A helical minibinder for a Crp/Fnr family regulator

A protein surface that mixes oily side chains with charged ones poses an awkward problem. Covering hydrocarbon is usually favorable, but stripping water from a charge is costly unless something replaces it. The target here, a Crp/Fnr family transcriptional regulator from Muribaculaceae, presents such a site: a largely helical patch of leucines, valines and isoleucines, with glutamates and an arginine among them.

The target sequence is: MAEFNVYRELLDLSSVKELCMTRGVMREYAKGDVFLSAGSVAGELGYVESGYMRFLVNTTDGEERVVGFSFDDDYVCDINSNLSGFPSEVSIVAGRRSRVWVVSMEEFVSFAVRRGLRFCVGIEVVLFRTIYGRYLDMYRLSPRERYMKVLKAYPSLFQKAPLCDIASWLCITPVHLSRLRKQLAE

The starting minibinder, 87 residues long, is: MEREERKRKIEKLAEKFEKGAEKLMEAIAEILEKGEFTEETKKKLRKKLEELEEIYREAVRVAGDDPPFRLYLHHYWFVIQLISYLV

Here is the predicted structure of the unmutated complex.
């Protein structure tokens, strides 16, 4: 290995989709059905064939906050809970009717190990890059700037998720988000 | 320790880790394919995993609080977690 800090290979997520659809079991979720409850030990990974899955936490004030989304061709998993064996700090709940191909975490890890070192490193790269950038944005961007960044990067989000869930994810009220949308649409 | 000397040490430890990890992953794959994933074979694999963990810990000590080196090594921590899940 000659290069230090070189980090740019894309993970082949199509192979994970294939694993889930060939070795997994398809489950249908109605709105409100739970894939993973906070406090449970995670043991599964899912490929979302169609639908909408919400990642939720409870704040100390007793509010429910959306911290992530998975739509068509996305995945659902709490990798941290899966690998550590500690109870999950998040719930994953269907926001509408969803079809999810589910494999055990044991099946997934066996698959990843068989794919080798570069694939295993690639999983972490994708996970870290997604989470870290968003984490920093919570500290460095205003709600307006976060909204604008999301609108530019994911314009279809507003057709895929309810306004209230998007507002929750942005840490603002639905009224505030609705106002931002009107101001910036003009 | 000088930053250039730390870089050389980390690169050597990373090379050692990667060779060991690839070998361990190949061994796991063969055992899984043959259906020989028993408690005895797991015990041997855990011993090899412990050797990787020691290499990782040494690399982290050499890296100290240098963010580029720590970021580079973090991927090896994740590999350790994946293998540890199986064995």
């Amino acid at each position: 290995m000659a290069e230090f800090n070189v980090y740019r290979e894309l993970l082949d997520l199509s192979s994970v989709k294939e694993l889930c659809m060939t070795r997994g079991v398809m489950r249908e979720y109605a709105k409100g059905d739970v894939f993973l409850s906070a406090g449970s030990v995670a043991g599964e990974l899912g490929y979302v064939e169609s639908g909408y899955m919400r990642f939720l936490v409870n704040t100390t004030d007793g509010e429910e906050r959306v911290v992530g989304f998975s739509f068509d061709d996305d995945y659902v998993c709490d990798i941290n809970s899966n690998l550590s064996g500690f109870p999950s700090e998040v719930s994953i709940v269907a926001g509408r009717r969803s079809r999810v191909w589910v494999v055990s975490m044991e099946e997934f890890v066996s698959f990843a190990v068989r794919r080798g070192l570069r694939f295993c490193v690639g999983i972490e790269v994708v996970l870290f890059r997604t989470i870290y950038g968003r984490y920093l944005d919570m500290y460095r961007l205003s709600p307006r700037e976060r909204y604008m960044k999301v609108l530019k990067a994911y314009p279809s989000l507003f057709q895929k998720a309810p306004l209230c869930d998007i507002a929750s994810w942005l840490c603002i009220t639905p009224v505030h988000l609705s106002r931002l949308r009107k101001q910036l649409a003009e | 320790m000088e930053r250039e000397e730390r870089k050389r040490k980390i690169e050597k430890l990373a090379e050692k880790f990667e060779k060991g990890a690839e070998k361990l992953m190949e061994a796991i794959a063969e055992i899984l394919e043959k259906g020989e994933f028993t408690e005895e074979t797991k015990k041997k694999l855990r011993k090899k995993l412990e050797e990787l963990e020691e290499i990782y810990r040494e690399a982290v000590r050499v890296a100290g609080d240098d963010p580029p080196f720590r970021l580079y090594l973090h991927h090896y921590w994740f590999v350790i977690q994946l293998i540890s899940y199986l064995v």

Every structure here, and every verdict on whether binding rises, falls or holds, is computed rather than measured.

The binder meets the target with two helices. From helix 1, Glu18, Glu22, Met25 and Ile28 cover the area around the target's Val113 and Leu117. From helix 3, Phe78, Leu82, Tyr85 and Leu86 spread across the target's Leu83, Val109 and their neighbors. Earlier in that helix, His74 and His75 hydrogen-bond to the target's Glu124, while Phe69 and Tyr72 rest against its Phe4. Each mutant is made from the best design so far, initially this starting design.

With Lys7Arg, Glu18Lys, Pro68Lys and Tyr72Leu, the binder likely ranks far below the starting design. In helix 3, the shorter Leu72 gives up the tyrosine's contact with the target's Phe4, and Lys68 loses the proline's faint touch there. In helix 1, position 7 stays out of the interface and Lys18 still lies against the target's Leu117. Lost aromatic packing may contribute, but with four simultaneous substitutions the cause is uncertain.

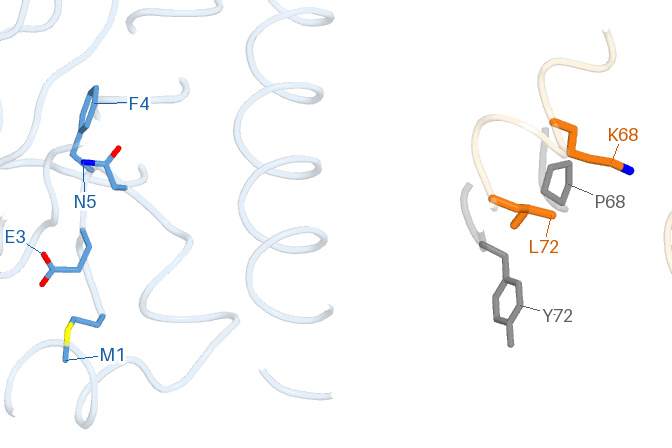
Tyr72Leu and Pro68Lys near the target's Phe4, with old side chains in gray, new ones in orange and target residues in blue. Dashes in these pictures mark polar contacts in a single prediction; some don't hold up in repeat predictions, and the text doesn't count them.

In this binder, combining Glu18Asp, Met25Leu, Pro68Ile and Phe78Trp is predicted to reduce binding sharply. Phe78 sits among the target's Ile79, Leu83, Cys120, Ile123, Glu124 and Leu127. The bulkier tryptophan hydrogen-bonds to the backbone of Cys120 but no longer packs against that residue or Leu127. The binder's Leu25 also loses Cys120, Asp18 only grazes the target's Leu117, and Ile68 finds no lasting partner. The new hydrogen bond apparently cannot make up for the other changes.

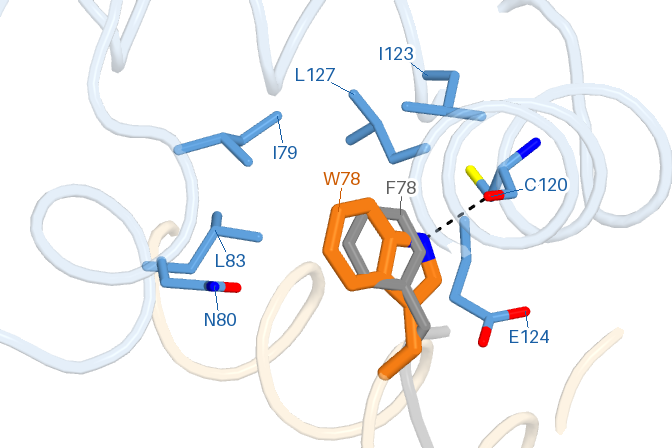
Phe78Trp among the target's Ile79, Leu83, Cys120, Ile123, Glu124 and Leu127.

The mutant carrying Glu18Asp, Leu32Arg, Val79Ser and Tyr85Asp is expected to bind far more weakly than the starting design. It cannot be placed reliably on the target, so only the old contacts offer clues. Tyr85 lies across the target's Asn82, Leu83, Met105, Glu106 and Val109, and aspartate would replace that broad ring with a negative charge near a glutamate. Serine at binder position 79 would also offer the target's Leu117 less hydrocarbon than valine does.

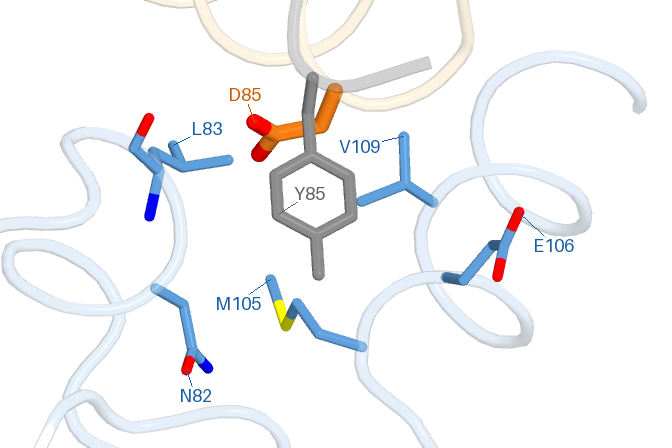
Tyr85Asp, overlaid on the earlier design's pose, beside the target's Leu83, Met105, Glu106 and Val109.

With Glu11Gln, Glu18Leu, Leu32Phe and Phe78Ile, the binder likely falls far behind the starting design. No dependable bound arrangement emerges. Binder positions 11 and 32 start out at the fringe of the interface and Glu18 leans on the target's Leu117, whereas Phe78 is central. A short, branched isoleucine may fill the ring's space poorly, though this mutant does not isolate that effect.

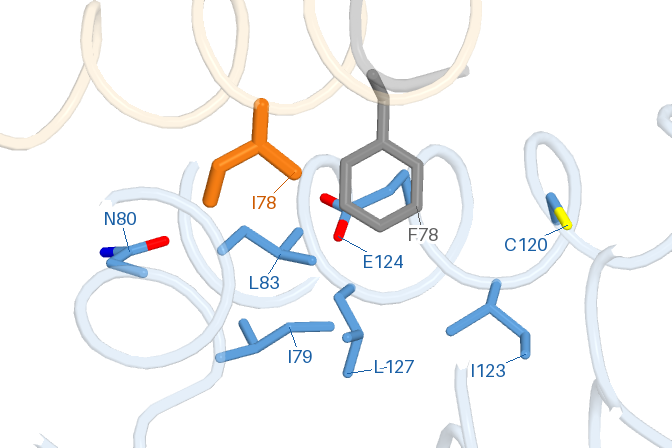
Phe78Ile with the target's Ile79, Leu83, Cys120 and Ile123.

Leu82Ile on its own leaves predicted binding about where it was. This helix 3 leucine touches the target's Leu83, Val109 and Cys120, and isoleucine keeps Leu83 and Val109 while small contacts shift elsewhere. The position seems to accept a different shape when size and oily character are preserved. The substitution is not carried forward.

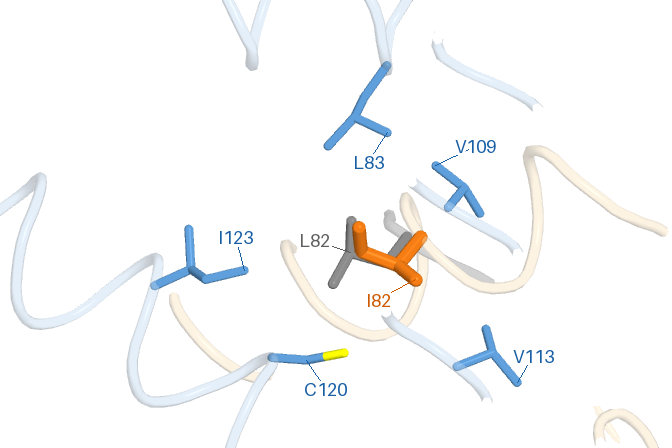
Leu82Ile beside the target's Leu83, Val109 and Cys120.

The mutant with Phe69Tyr, Phe78Lys, Val79Ile and Leu86His is expected to bind more weakly than the starting design. Lys78 hydrogen-bonds to the target's Asn80 and lies along its Glu124, but abandons the ring's hydrophobic partners. Tyr69 loses the target's Phe4, and His86 loses its Val113. The binder's new Ile79 reaches beyond the target's Leu117 to Cys120 and Val121, yet the packing lost elsewhere plausibly outweighs that gain.

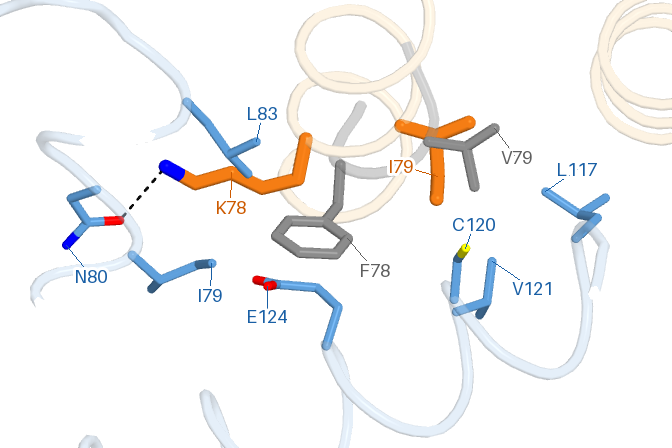
The binder's Phe78Lys and Val79Ile near the target's Asn80, Leu117, Cys120, Val121 and Glu124.

With Ala29Lys, the binder likely ranks alongside the starting design. Alanine at this helix 1 position just brushes the target's Arg114, while the longer lysine settles against it. The added contact brings two positive groups near each other, which may cancel any benefit. Alanine stays.

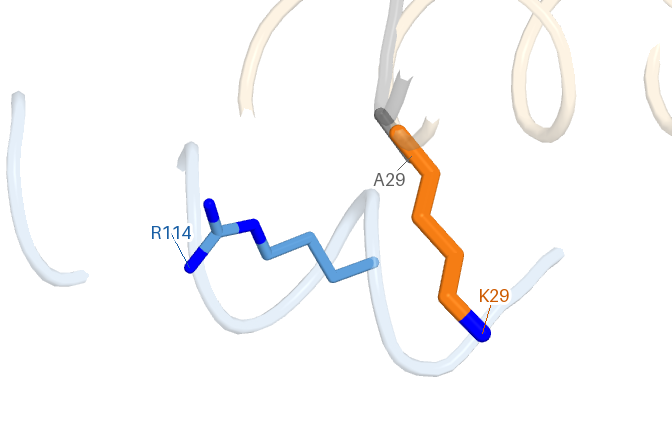
Ala29Lys next to the target's Arg114.

In this binder, Leu82Glu greatly reduces predicted binding. Where leucine nestles against the target's Leu83, Val109 and Cys120, the glutamate mutant has no trustworthy placement at all. Since isoleucine is tolerated here, the probable explanation is the cost of burying a carboxylate among side chains that cannot replace its water.

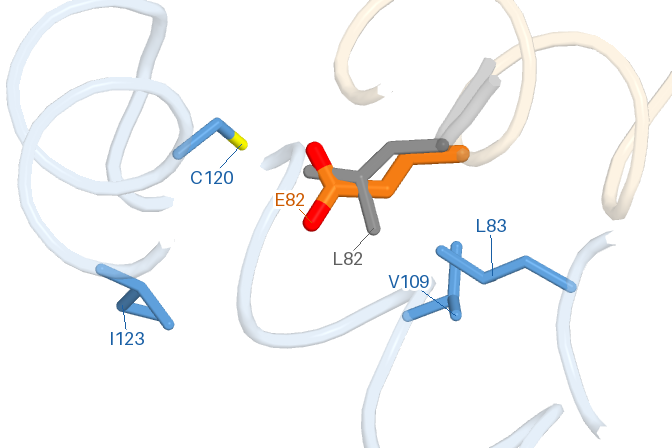
Leu82Glu with the target's Leu83, Val109, Cys120 and Ile123.

The mutant combining Ile10Leu, Glu33Asp, His74Asn and Leu82Glu is predicted to show far weaker binding than the starting design. Its position on the target is again uncertain. Leu82Glu alone is enough to produce such a result, so little can be learned about the peripheral binder positions 10 and 33, or about the hydrogen bond from His74 to the target's Glu124.

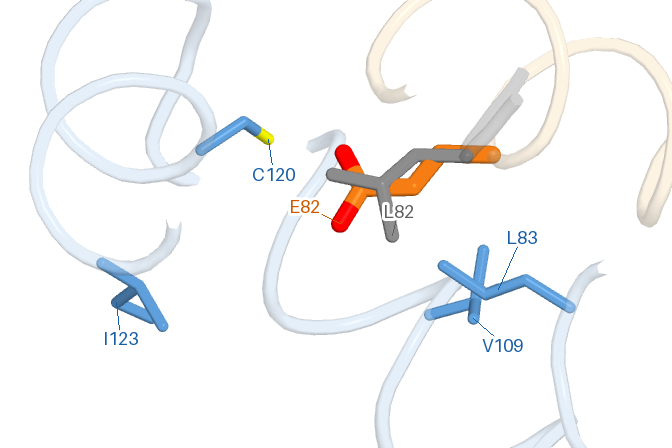
Leu82Glu in the combined mutant, with the target's Leu83, Val109, Cys120 and Ile123.

With Phe78Tyr, the binder likely ranks below the starting design. Tyrosine adds only a hydroxyl, yet the ring loses the target's Ile79, Cys120, Ile123 and Leu127, retaining Leu83 and Glu124. The binder's His74 also lets go of Glu124. This suggests a snug, nonpolar recess in which an extra polar atom displaces the ring.

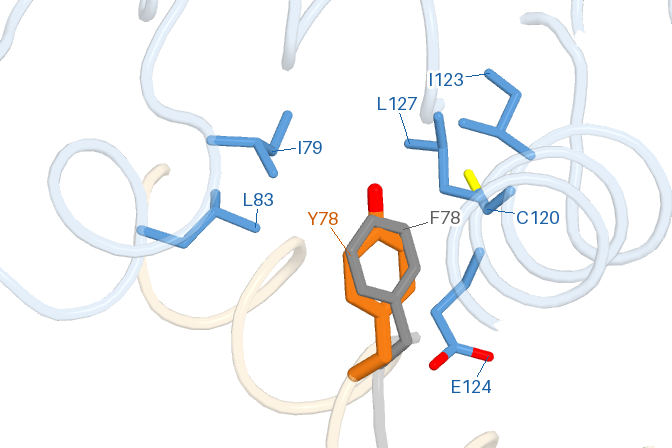
Phe78Tyr amid the target's Ile79, Leu83, Cys120, Ile123, Glu124 and Leu127.

His75Arg is predicted to boost binding. Histidine at this helix 3 position touches the target's Val121 and Val125 and hydrogen-bonds to Glu124, whereas arginine holds steadily only to Val121. The contacts therefore do not explain the gain, although a positive charge near Glu124 could attract it without a fixed hydrogen bond. This mutant becomes the best design so far, and Arg75 is carried forward.

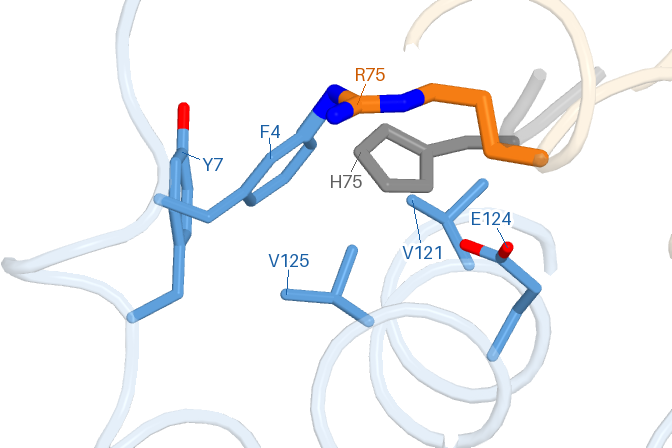
His75Arg near the target's Val121, Glu124 and Val125.

The Gln81Leu mutant is expected to bind on par with the best design so far. From helix 3, both glutamine and leucine rest on the target's Leu83. The oilier side chain finds no additional partner, which may be why it adds nothing. Glutamine is retained.

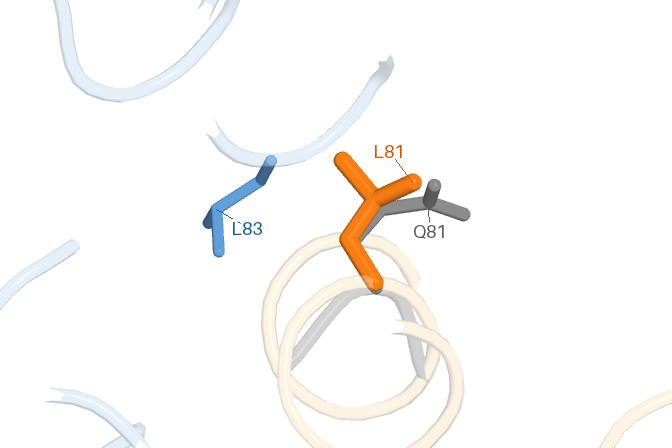
Gln81Leu beside the target's Leu83.

With Leu32Lys, the binder likely stays level with the best design so far. In that design, Leu32 of helix 1 leans on the target's Arg114, while lysine merely skims its Glu106 and Ser110. A charge at this edge can probably remain in water, and the leucine's contact appears dispensable. The substitution is not kept.

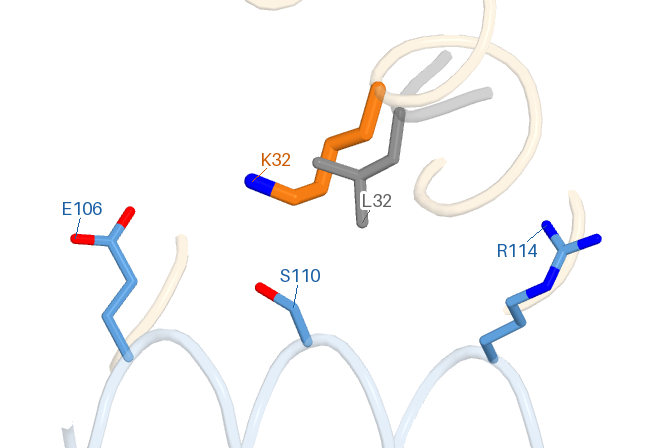
Leu32Lys near the target's Glu106, Ser110 and Arg114.

Together, Ile31Ala, Leu71Ile, His74Asn and Ser84Ala raise predicted binding. Ile71 preserves the leucine's contact with the target's Phe128. Asn74 gives up the histidine's hydrogen bond and scarcely reaches the target's Glu124, and binder positions 31 and 84 make no lasting contact before or after. Nothing in these contacts accounts for the improvement. Alanine favors helices and might steady the binder's fold, but no single substitution can take the credit. All four join Arg75 in the best design so far.

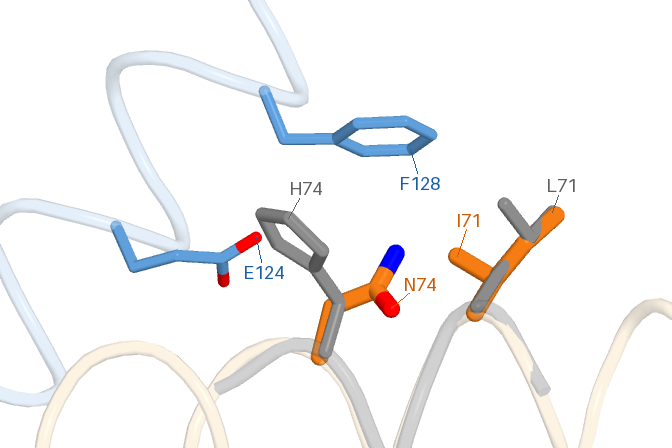
Leu71Ile and His74Asn with the target's Glu124 and Phe128.

The Tyr85Met mutant is expected to bind more weakly than this updated design. Near the end of helix 3, methionine still reaches the target's Leu83, Met105 and Val109, but loses the tyrosine's contact with Glu106. Hydrophobicity alone seems insufficient here: a broad, rigid ring probably covers this surface better than a thin, flexible chain.

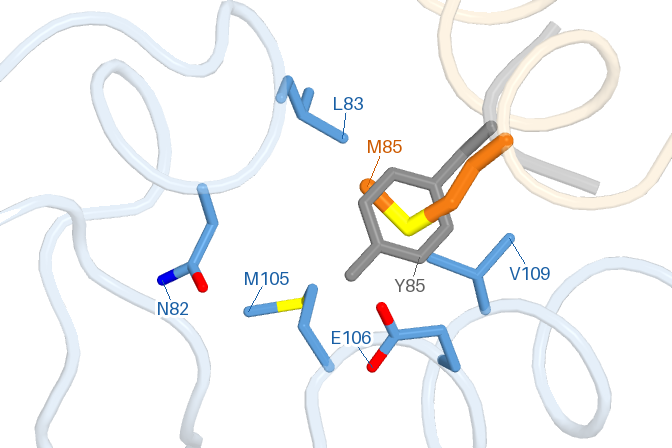
Tyr85Met beside the target's Leu83, Met105, Glu106 and Val109.

With Glu22Ala, Arg75Glu, Tyr85Leu and Leu86Phe, the binder likely ranks far below the best design so far. No convincing complex is predicted, leaving several possible causes. Glu75 would put a negative charge near the target's Glu124, Leu85 removes the ring, and Phe86 could crowd the spot where leucine meets the target's Val109, Ser110 and Val113. Ala22 also shortens a side chain that rests on the target's Leu117.

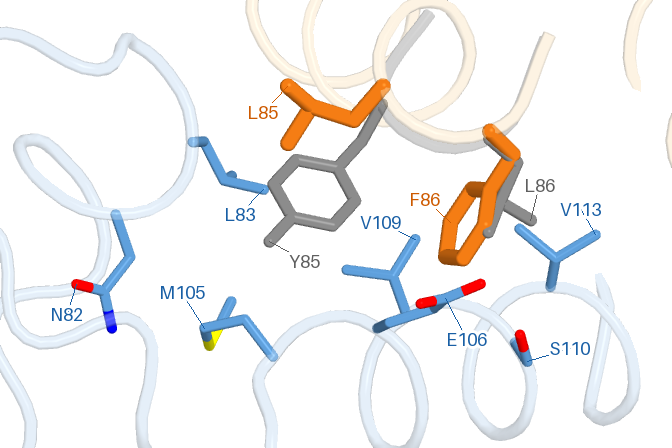
Leu86Phe and Tyr85Leu, overlaid on the earlier design's pose, with the target's Leu83, Met105, Glu106, Val109, Ser110 and Val113.

The best design overall carries Ile31Ala, Leu71Ile, His74Asn, His75Arg and Ser84Ala. It is predicted to bind far better than the starting design, and its interface is modelled with confidence.

Its sequence is: MEREERKRKIEKLAEKFEKGAEKLMEAIAEALEKGEFTEETKKKLRKKLEELEEIYREAVRVAGDDPPFRIYLNRYWFVIQLIAYLV

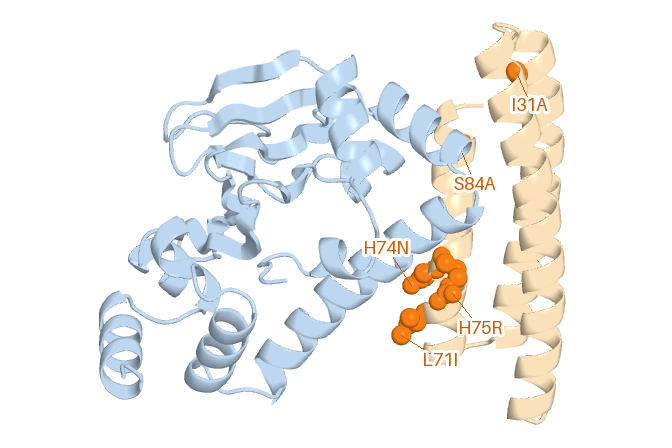
The whole final complex, with the target in pale blue, the binder in pale orange and side chains that differ from the start as orange spheres.

Against this target, the predictions favor a closely fitted hydrophobic face on helix 3. They prefer phenylalanine at binder position 78, against the target's Ile79, Leu83, Cys120 and Ile123. Position 82 takes leucine or isoleucine, and position 85 does best with tyrosine spanning the target's Leu83, Met105, Glu106 and Val109. The binder's Ile71, Val79 and Leu86 extend this face, and Met25 and Ile28 add packing from helix 1, though none of these is tested alone. Near the target's Glu124, arginine is favored over histidine at binder position 75, and the original histidine hydrogen bonds appear unnecessary.

The predictions argue against a buried acid at binder position 82, an added hydroxyl at 78, and a flexible chain in place of the ring at 85. Positions 29, 32 and 81 look more forgiving, accepting a change of polarity with no clear gain or loss in expected binding.